The target is GTP cyclohydrolase from Helicobacter, possibly a single domain of it. The site spans a loop and helix near the N-terminus, a later helical stretch and neighbouring strands. The binder is a nanobody, numbered sequentially rather than by an antibody scheme. Every structure and binding outcome described here is computed, not measured.

Target sequence: MNKLFLIKITYIKPIEIVEKIRPMHRDYLKEGYKNKLLLLSGPHKEYNNKLGGIIIGKFKDMAQADNFAKNDPFYLNQTATYEIIEFEAVLFDNTLEKLFCNE

Starting nanobody: QVQLVESGGGLVQAGGSLRLSCAASGFTIRKVSTHWYRQAPGKEREWVAAIDVGDDITHYADSVKGRFTISRDNAKNTVYLQMNSLKPEDTAVYYCNVALEVRSRTFYDYWGQGTQVTVSS

Predicted complex (target, then binder):
């Protein structure tokens, strides 16, 4: 059974560099959606004077989530740090049930 | 030990050219993205150019695009910045920079000592 993971990306390079790499990052995430690993993602609003993004995905275990993060163009080019947290969907809107409950 | 050593700076007339070198030791330059930054007196350090890991894709700040070229020689563990059509506003100390992983998914920045570029009008 796949588990839920939050991946929080925090940029550590100037925004100019982040913007140059973002298209490759976006293409990488599109493959993650195609492979049914990702549920949603996007840049977050400024938080603690930092910019970054959030990804929610379904992975077999932490090792798979870590591998996914480490193949992101942002990671490969030392553009961001990543925090990965496994969580459980205990309560959720019923329209999301199919996304969380897979065979 | 991780070390970056810039060289190739100097005094040049406007319109001239210089080639900066960033020699790396203690790590493999091919495995990380390498950046050039510059800092003029009284100004904040600004990003100039980068060369990505992999396919040697390059990026430039708008102020230097078309005039500067970044390149990498993996055999010499060195990154270069070819600066053409230099302008007085290019006067600055130029630094190379890499980030190396120190913990899982966490990187630490390393900087060289810098090399002075002075462009006279």

Each trial mutates the parent sequence, the best nanobody so far, and is compared with it.

## Trial 1: A99L and T106S

In CDR3, Ala99 rests against target Gln78, and Thr106 grazes target Thr81. The double mutant is predicted to bind worse. It yields no reliable pose; leucine may crowd Gln78, but the two effects cannot be separated.

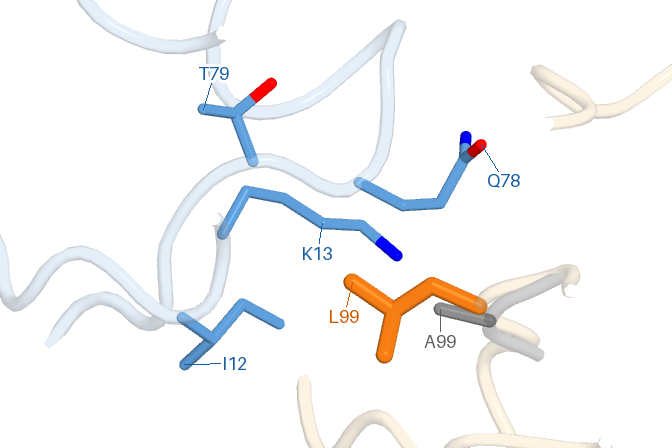
A99L laid onto the parent's pose near Ile12, Lys13 and Gln78, with the old side chain gray, the new one orange and target residues blue. Only one of the repeated predictions is pictured each time, with dashes for its possible hydrogen bonds; the text follows the consensus of the predictions, so the two can differ.

## Trial 2: S104Y

Ser104 in CDR3 makes only marginal contact with target Asp66. The calculation disfavors tyrosine here. No dependable pose emerges, perhaps because the large ring fits poorly at this polar edge.

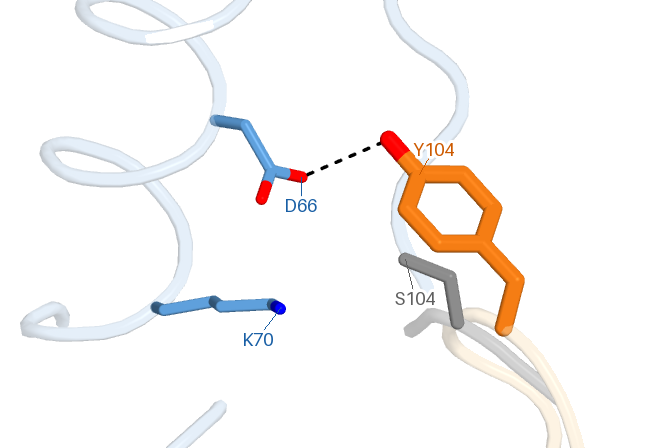
S104Y with target Asp66 and Lys70.

## Trial 3: S33A

Ser33 in CDR1 lies against target Asn77 and hydrogen-bonds through its backbone to target Gln78. Predicted binding is essentially unchanged, and the parent sequence stays. Alanine keeps both contacts, and the backbone of binder Tyr60 gains a hydrogen bond to target Lys20. The hydroxyl appears dispensable in this background.

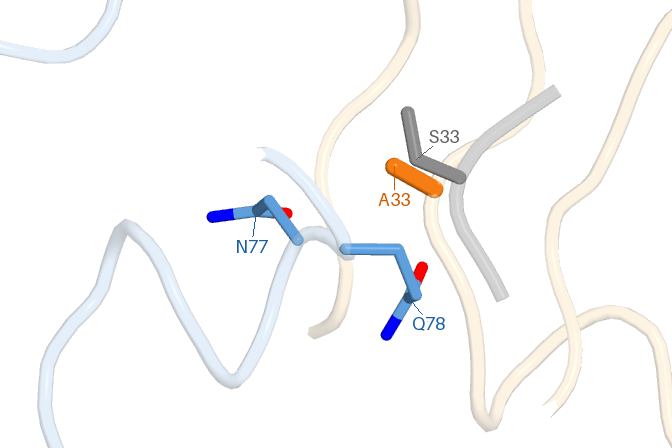
S33A with target Asn77 and Gln78.

## Trial 4: N97F and F107L

Within CDR3, Asn97 hydrogen-bonds to target Lys13, while Phe107 contacts target Ile12, Tyr75 and Gln78. The pair is disfavored by the calculation, with no trustworthy pose. Losing a polar partner for Lys13 or shrinking the side chain at 107 could be responsible.

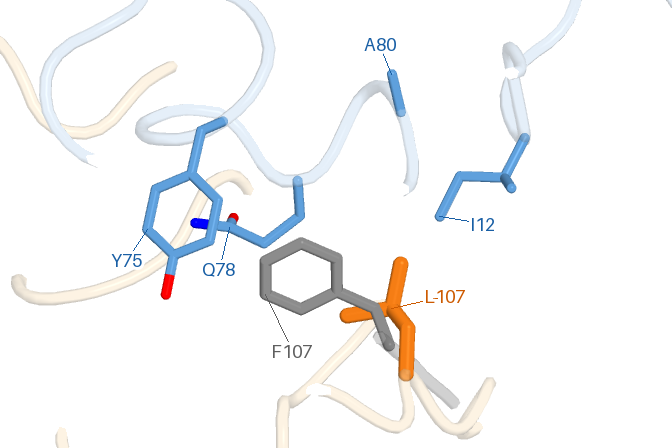
F107L laid onto the parent's pose, with target Ile12, Tyr75, Gln78 and Ala80.

## Trial 5: H59N and R105K

His59 in CDR2 touches target Lys20. Arg105 in CDR3 forms a salt bridge with target Asp66, packs against target Tyr75, Tyr82 and Ile84, and hydrogen-bonds to the Tyr82 backbone. This variant is predicted to bind worse and cannot be placed confidently. Keeping the positive charge at 105 is not enough here, though either mutation could be the cause.

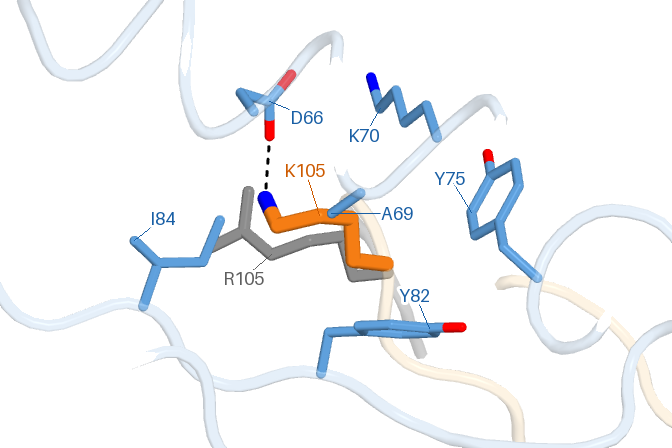
R105K with target Asp66, Tyr75, Tyr82 and Ile84.

## Trial 6: D52L

Asp52 in CDR2 touches only target Asn77. Leucine is predicted to bind far better, and D52L is carried forward. It keeps that contact and reaches target Ile21 and Met24. Binder Ala50 now meets target Ile17, and binder Ser33 adds hydrogen bonds to target Gln78 and the Asn77 backbone. The likely reason is that a nonpolar side chain suits this hydrophobic helix face much better than a carboxylate.

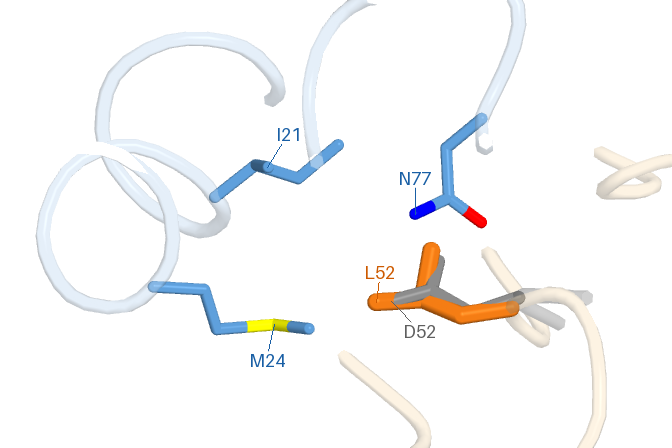
D52L with target Ile21, Met24 and Asn77.

## Trial 7: L52I

Leu52 lies against target Ile21, Met24 and Asn77. Its isomer is disfavored by the calculation. Isoleucine misses Ile21, while binder Ile57 loses target Met24 and binder Asp62 loses a salt bridge to target Lys20. Shape seems to matter as well as hydrophobicity, since isoleucine branches closer to the backbone.

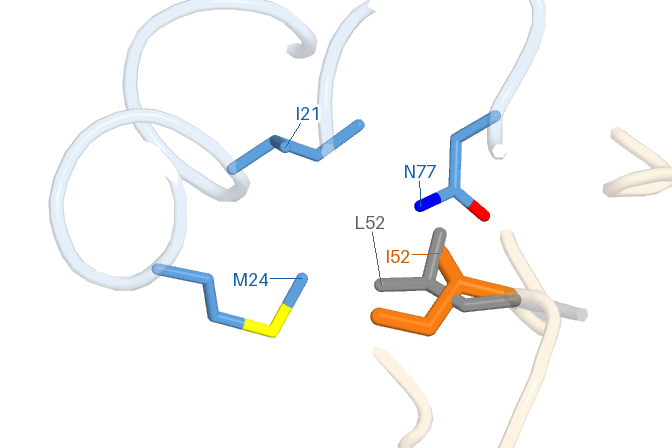
L52I with target Ile21, Met24 and Asn77.

## Trial 8: F107S and D109N

Phe107 covers target Ile12, Tyr75 and Gln78, and nearby Asp109 forms a salt bridge with target Lys13. Much worse binding is predicted, without a reliable pose. Hydrophobic bulk and a complementary charge disappear together, so their shares of the loss are unknown.

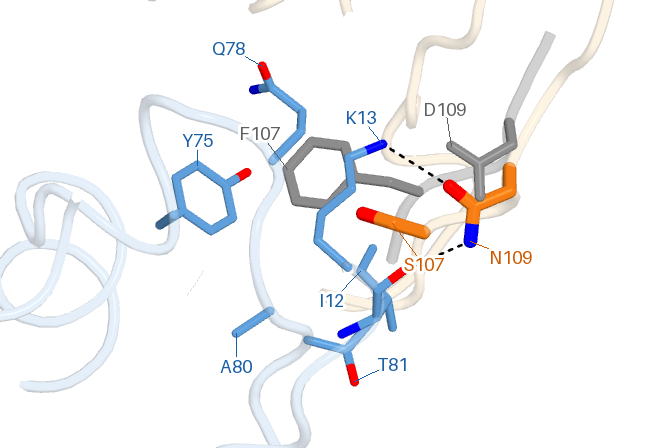
F107S and D109N with target Ile12, Lys13, Tyr75 and Gln78.

## Trial 9: S33M

Ser33 now hydrogen-bonds to both target Asn77 and Gln78. With methionine, the nanobody is predicted to bind worse. The longer side chain reaches target Ile17 and Ile21 but gives up the serine's side-chain hydrogen bonds, and binder Leu52 loses Ile21. The Ile57 and Asp62 contacts lost in trial 7 vanish again. Methionine probably competes with Leu52 for space.

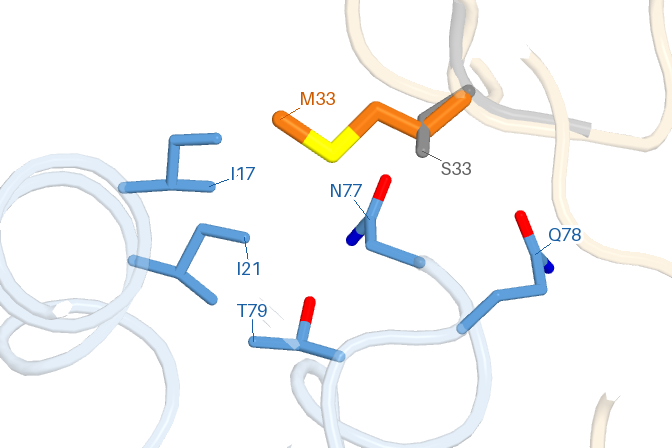
S33M with target Ile17, Ile21, Asn77 and Gln78.

## Trial 10: D109E

Asp109 in CDR3 pairs with target Lys13. The calculation favors glutamate, and D109E joins the parent sequence. The salt bridge persists, binder His35 gains contact with Lys13 and binder Phe107 with target Ala80, although binder Asp62 loses its bridge to target Lys20. The extra methylene may let the charges pair in a more comfortable geometry.

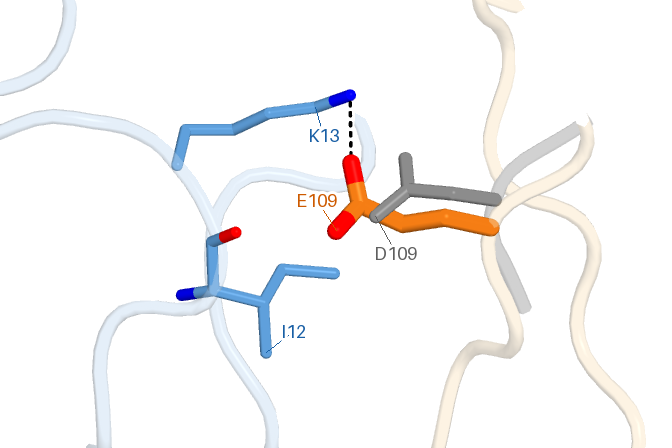
D109E with target Ile12 and Lys13.

## Trial 11: S104Y

In the updated parent sequence, Ser104 brushes target Asp66 and Lys70. Tyrosine is again predicted to bind worse. It finds no consistent target contact, binder Glu101 loses packing with target Tyr75, and binder Arg105 loses target Lys70 and one hydrogen bond to the Tyr82 backbone. The ring appears to disturb CDR3 while adding nothing.

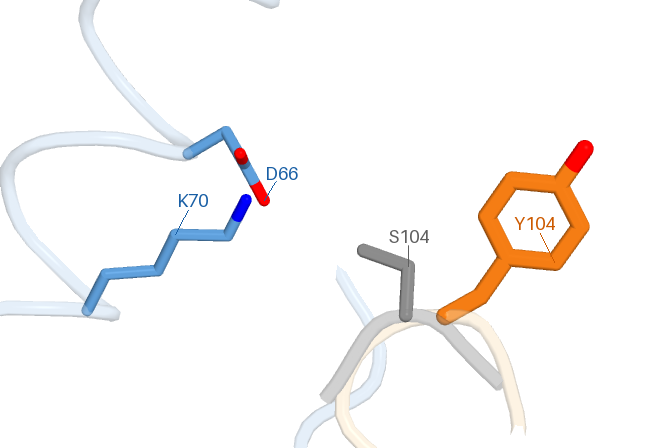
S104Y with target Asp66 and Lys70.

## Trial 12: N97F

Asn97, hydrogen-bonded to target Lys13, is now mutated alone. The change is strongly disfavored by the calculation and leaves no credible pose. Phenylalanine cannot replace that bond and may crowd the lysine, which could also explain trial 4.

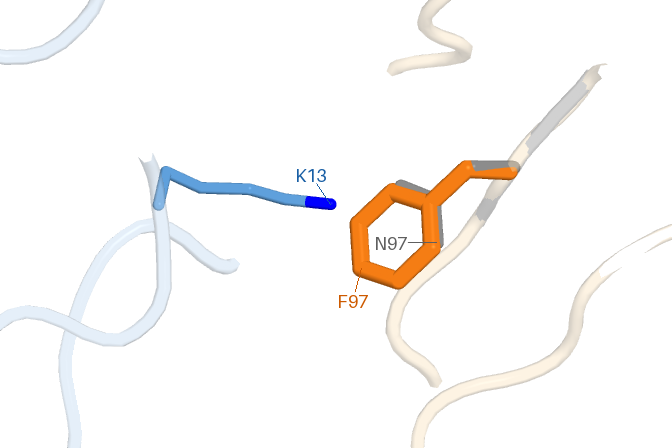
N97F laid onto the parent's pose, with target Lys13.

## Trial 13: E109I

Glu109 holds the salt bridge to target Lys13. Isoleucine is predicted to bind far worse. It touches target Ile12 instead, apparently a poor exchange for the charge pair.

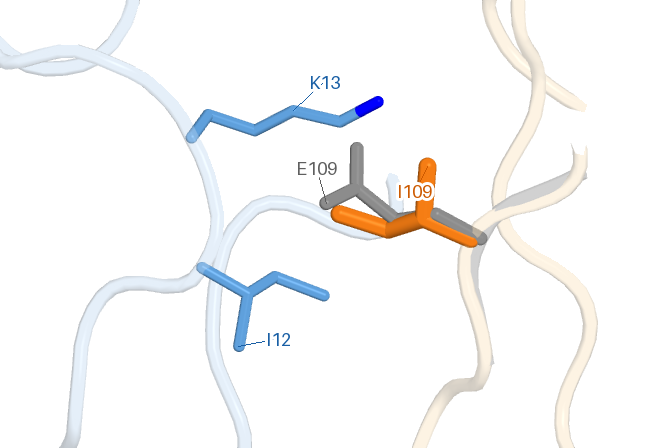
E109I with target Ile12 and Lys13.

## Trial 14: L52F and S104D

Leu52 contacts target Ile21 and Asn77, and Ser104 lightly touches target Asp66 and Lys70. The calculation disfavors the combination. Phe52 keeps both contacts, but binder Ala50 loses target Ile17, and binder Ser33 trades two hydrogen bonds for a new one to Asn77. Asp104 forms a salt bridge with Lys70 but sits near the like-charged Asp66. Either ring bulk or repulsion could explain the result.

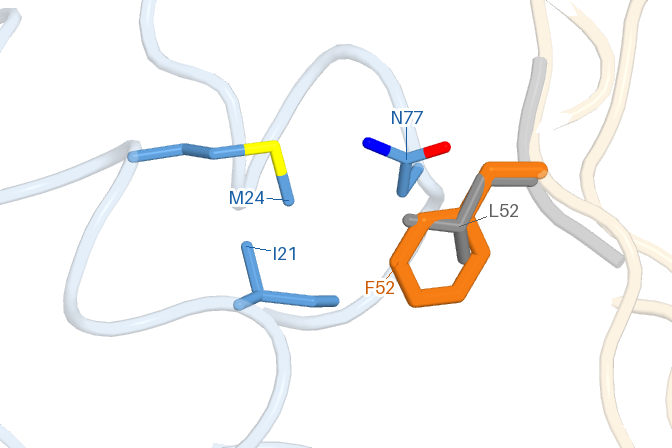
L52F with target Ile21, Met24 and Asn77.

## Trial 15: V32Y and E109K

Val32 in CDR1 rests on target Gln78, and Glu109 pairs with target Lys13. This variant is predicted to bind far worse, and its pose is unresolved. Repulsion between the two lysines would fit trial 13, but the tyrosine may also contribute.

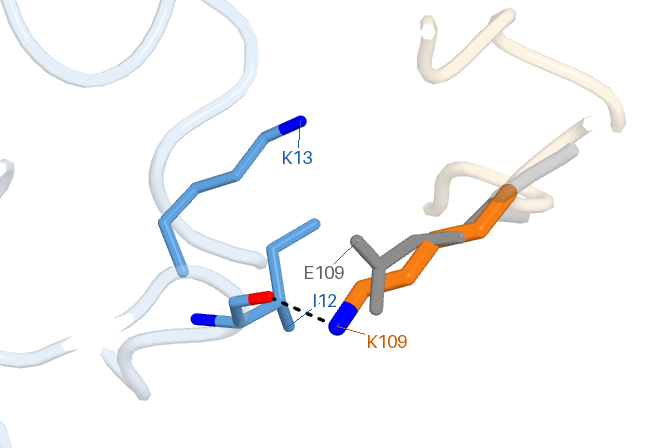
E109K with target Ile12 and Lys13.

## Trial 16: R105L and F107M

Arg105 bridges to target Asp66, lies against target Lys70, Tyr75, Tyr82 and Ile84, and hydrogen-bonds to the Tyr82 backbone. Phe107 contacts target Ile12, Tyr75, Gln78 and Ala80. The pair is favored by the calculation, and both mutations are kept.

Leu105 gives up the salt bridge and one hydrogen bond but retains the packing and the backbone pairing with Tyr82. Met107 loses Ala80 and gains a backbone hydrogen bond to target Thr81. Elsewhere, binder Ser33 shifts a hydrogen bond from Gln78 to Asn77, and binder Ala99 loses Gln78. Packing and backbone pairing seem to matter more here than charge, though neither mutation can be credited alone.

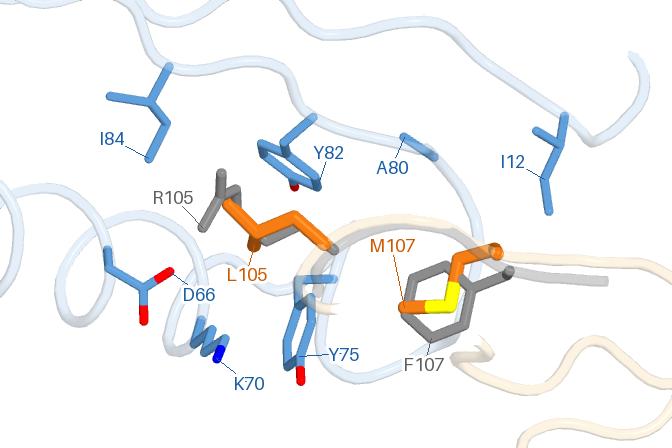
R105L and F107M with target Ile12, Asp66, Tyr75, Tyr82 and Ile84.

## What the predictions favor

The best design carries D52L, R105L, F107M and D109E. It has a confidently modelled interface and is predicted to bind far better than the starting nanobody.

Final nanobody: QVQLVESGGGLVQAGGSLRLSCAASGFTIRKVSTHWYRQAPGKEREWVAAILVGDDITHYADSVKGRFTISRDNAKNTVYLQMNSLKPEDTAVYYCNVALEVRSLTMYEYWGQGTQVTVSS

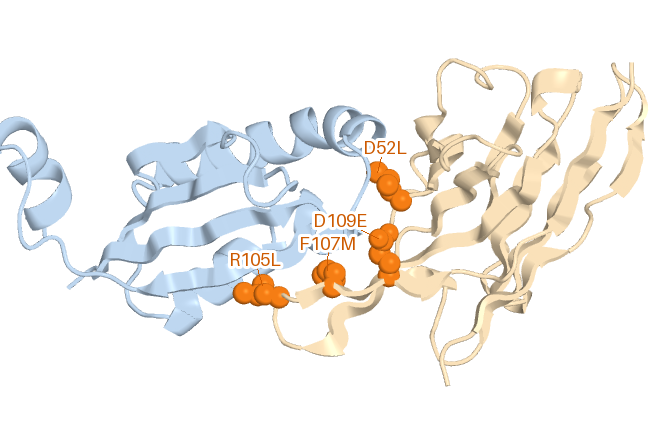
The final complex, with the target pale blue, the binder pale orange and side chains that differ from the start as orange spheres.

Around target Ile17 and Ile21, the predictions favor leucine at binder position 52 and a small neighbour at 33. Binder His35, Trp47, Ala50 and His59 complete the contact with this helix. Target Lys13 calls for polar partners: asparagine at 97 and an acid at 109, preferably glutamate. Near target Tyr75 and Tyr82, the favored pair is leucine at 105 and methionine at 107, combining hydrophobic packing with backbone hydrogen bonds. Serine suits 104, where it hydrogen-bonds to target Asp66 and Lys70 in the final model.

The calculations argue against aspartate or isoleucine at 52, methionine at 33, aromatic rings at 97 or 104 and, especially, losing the negative charge at 109.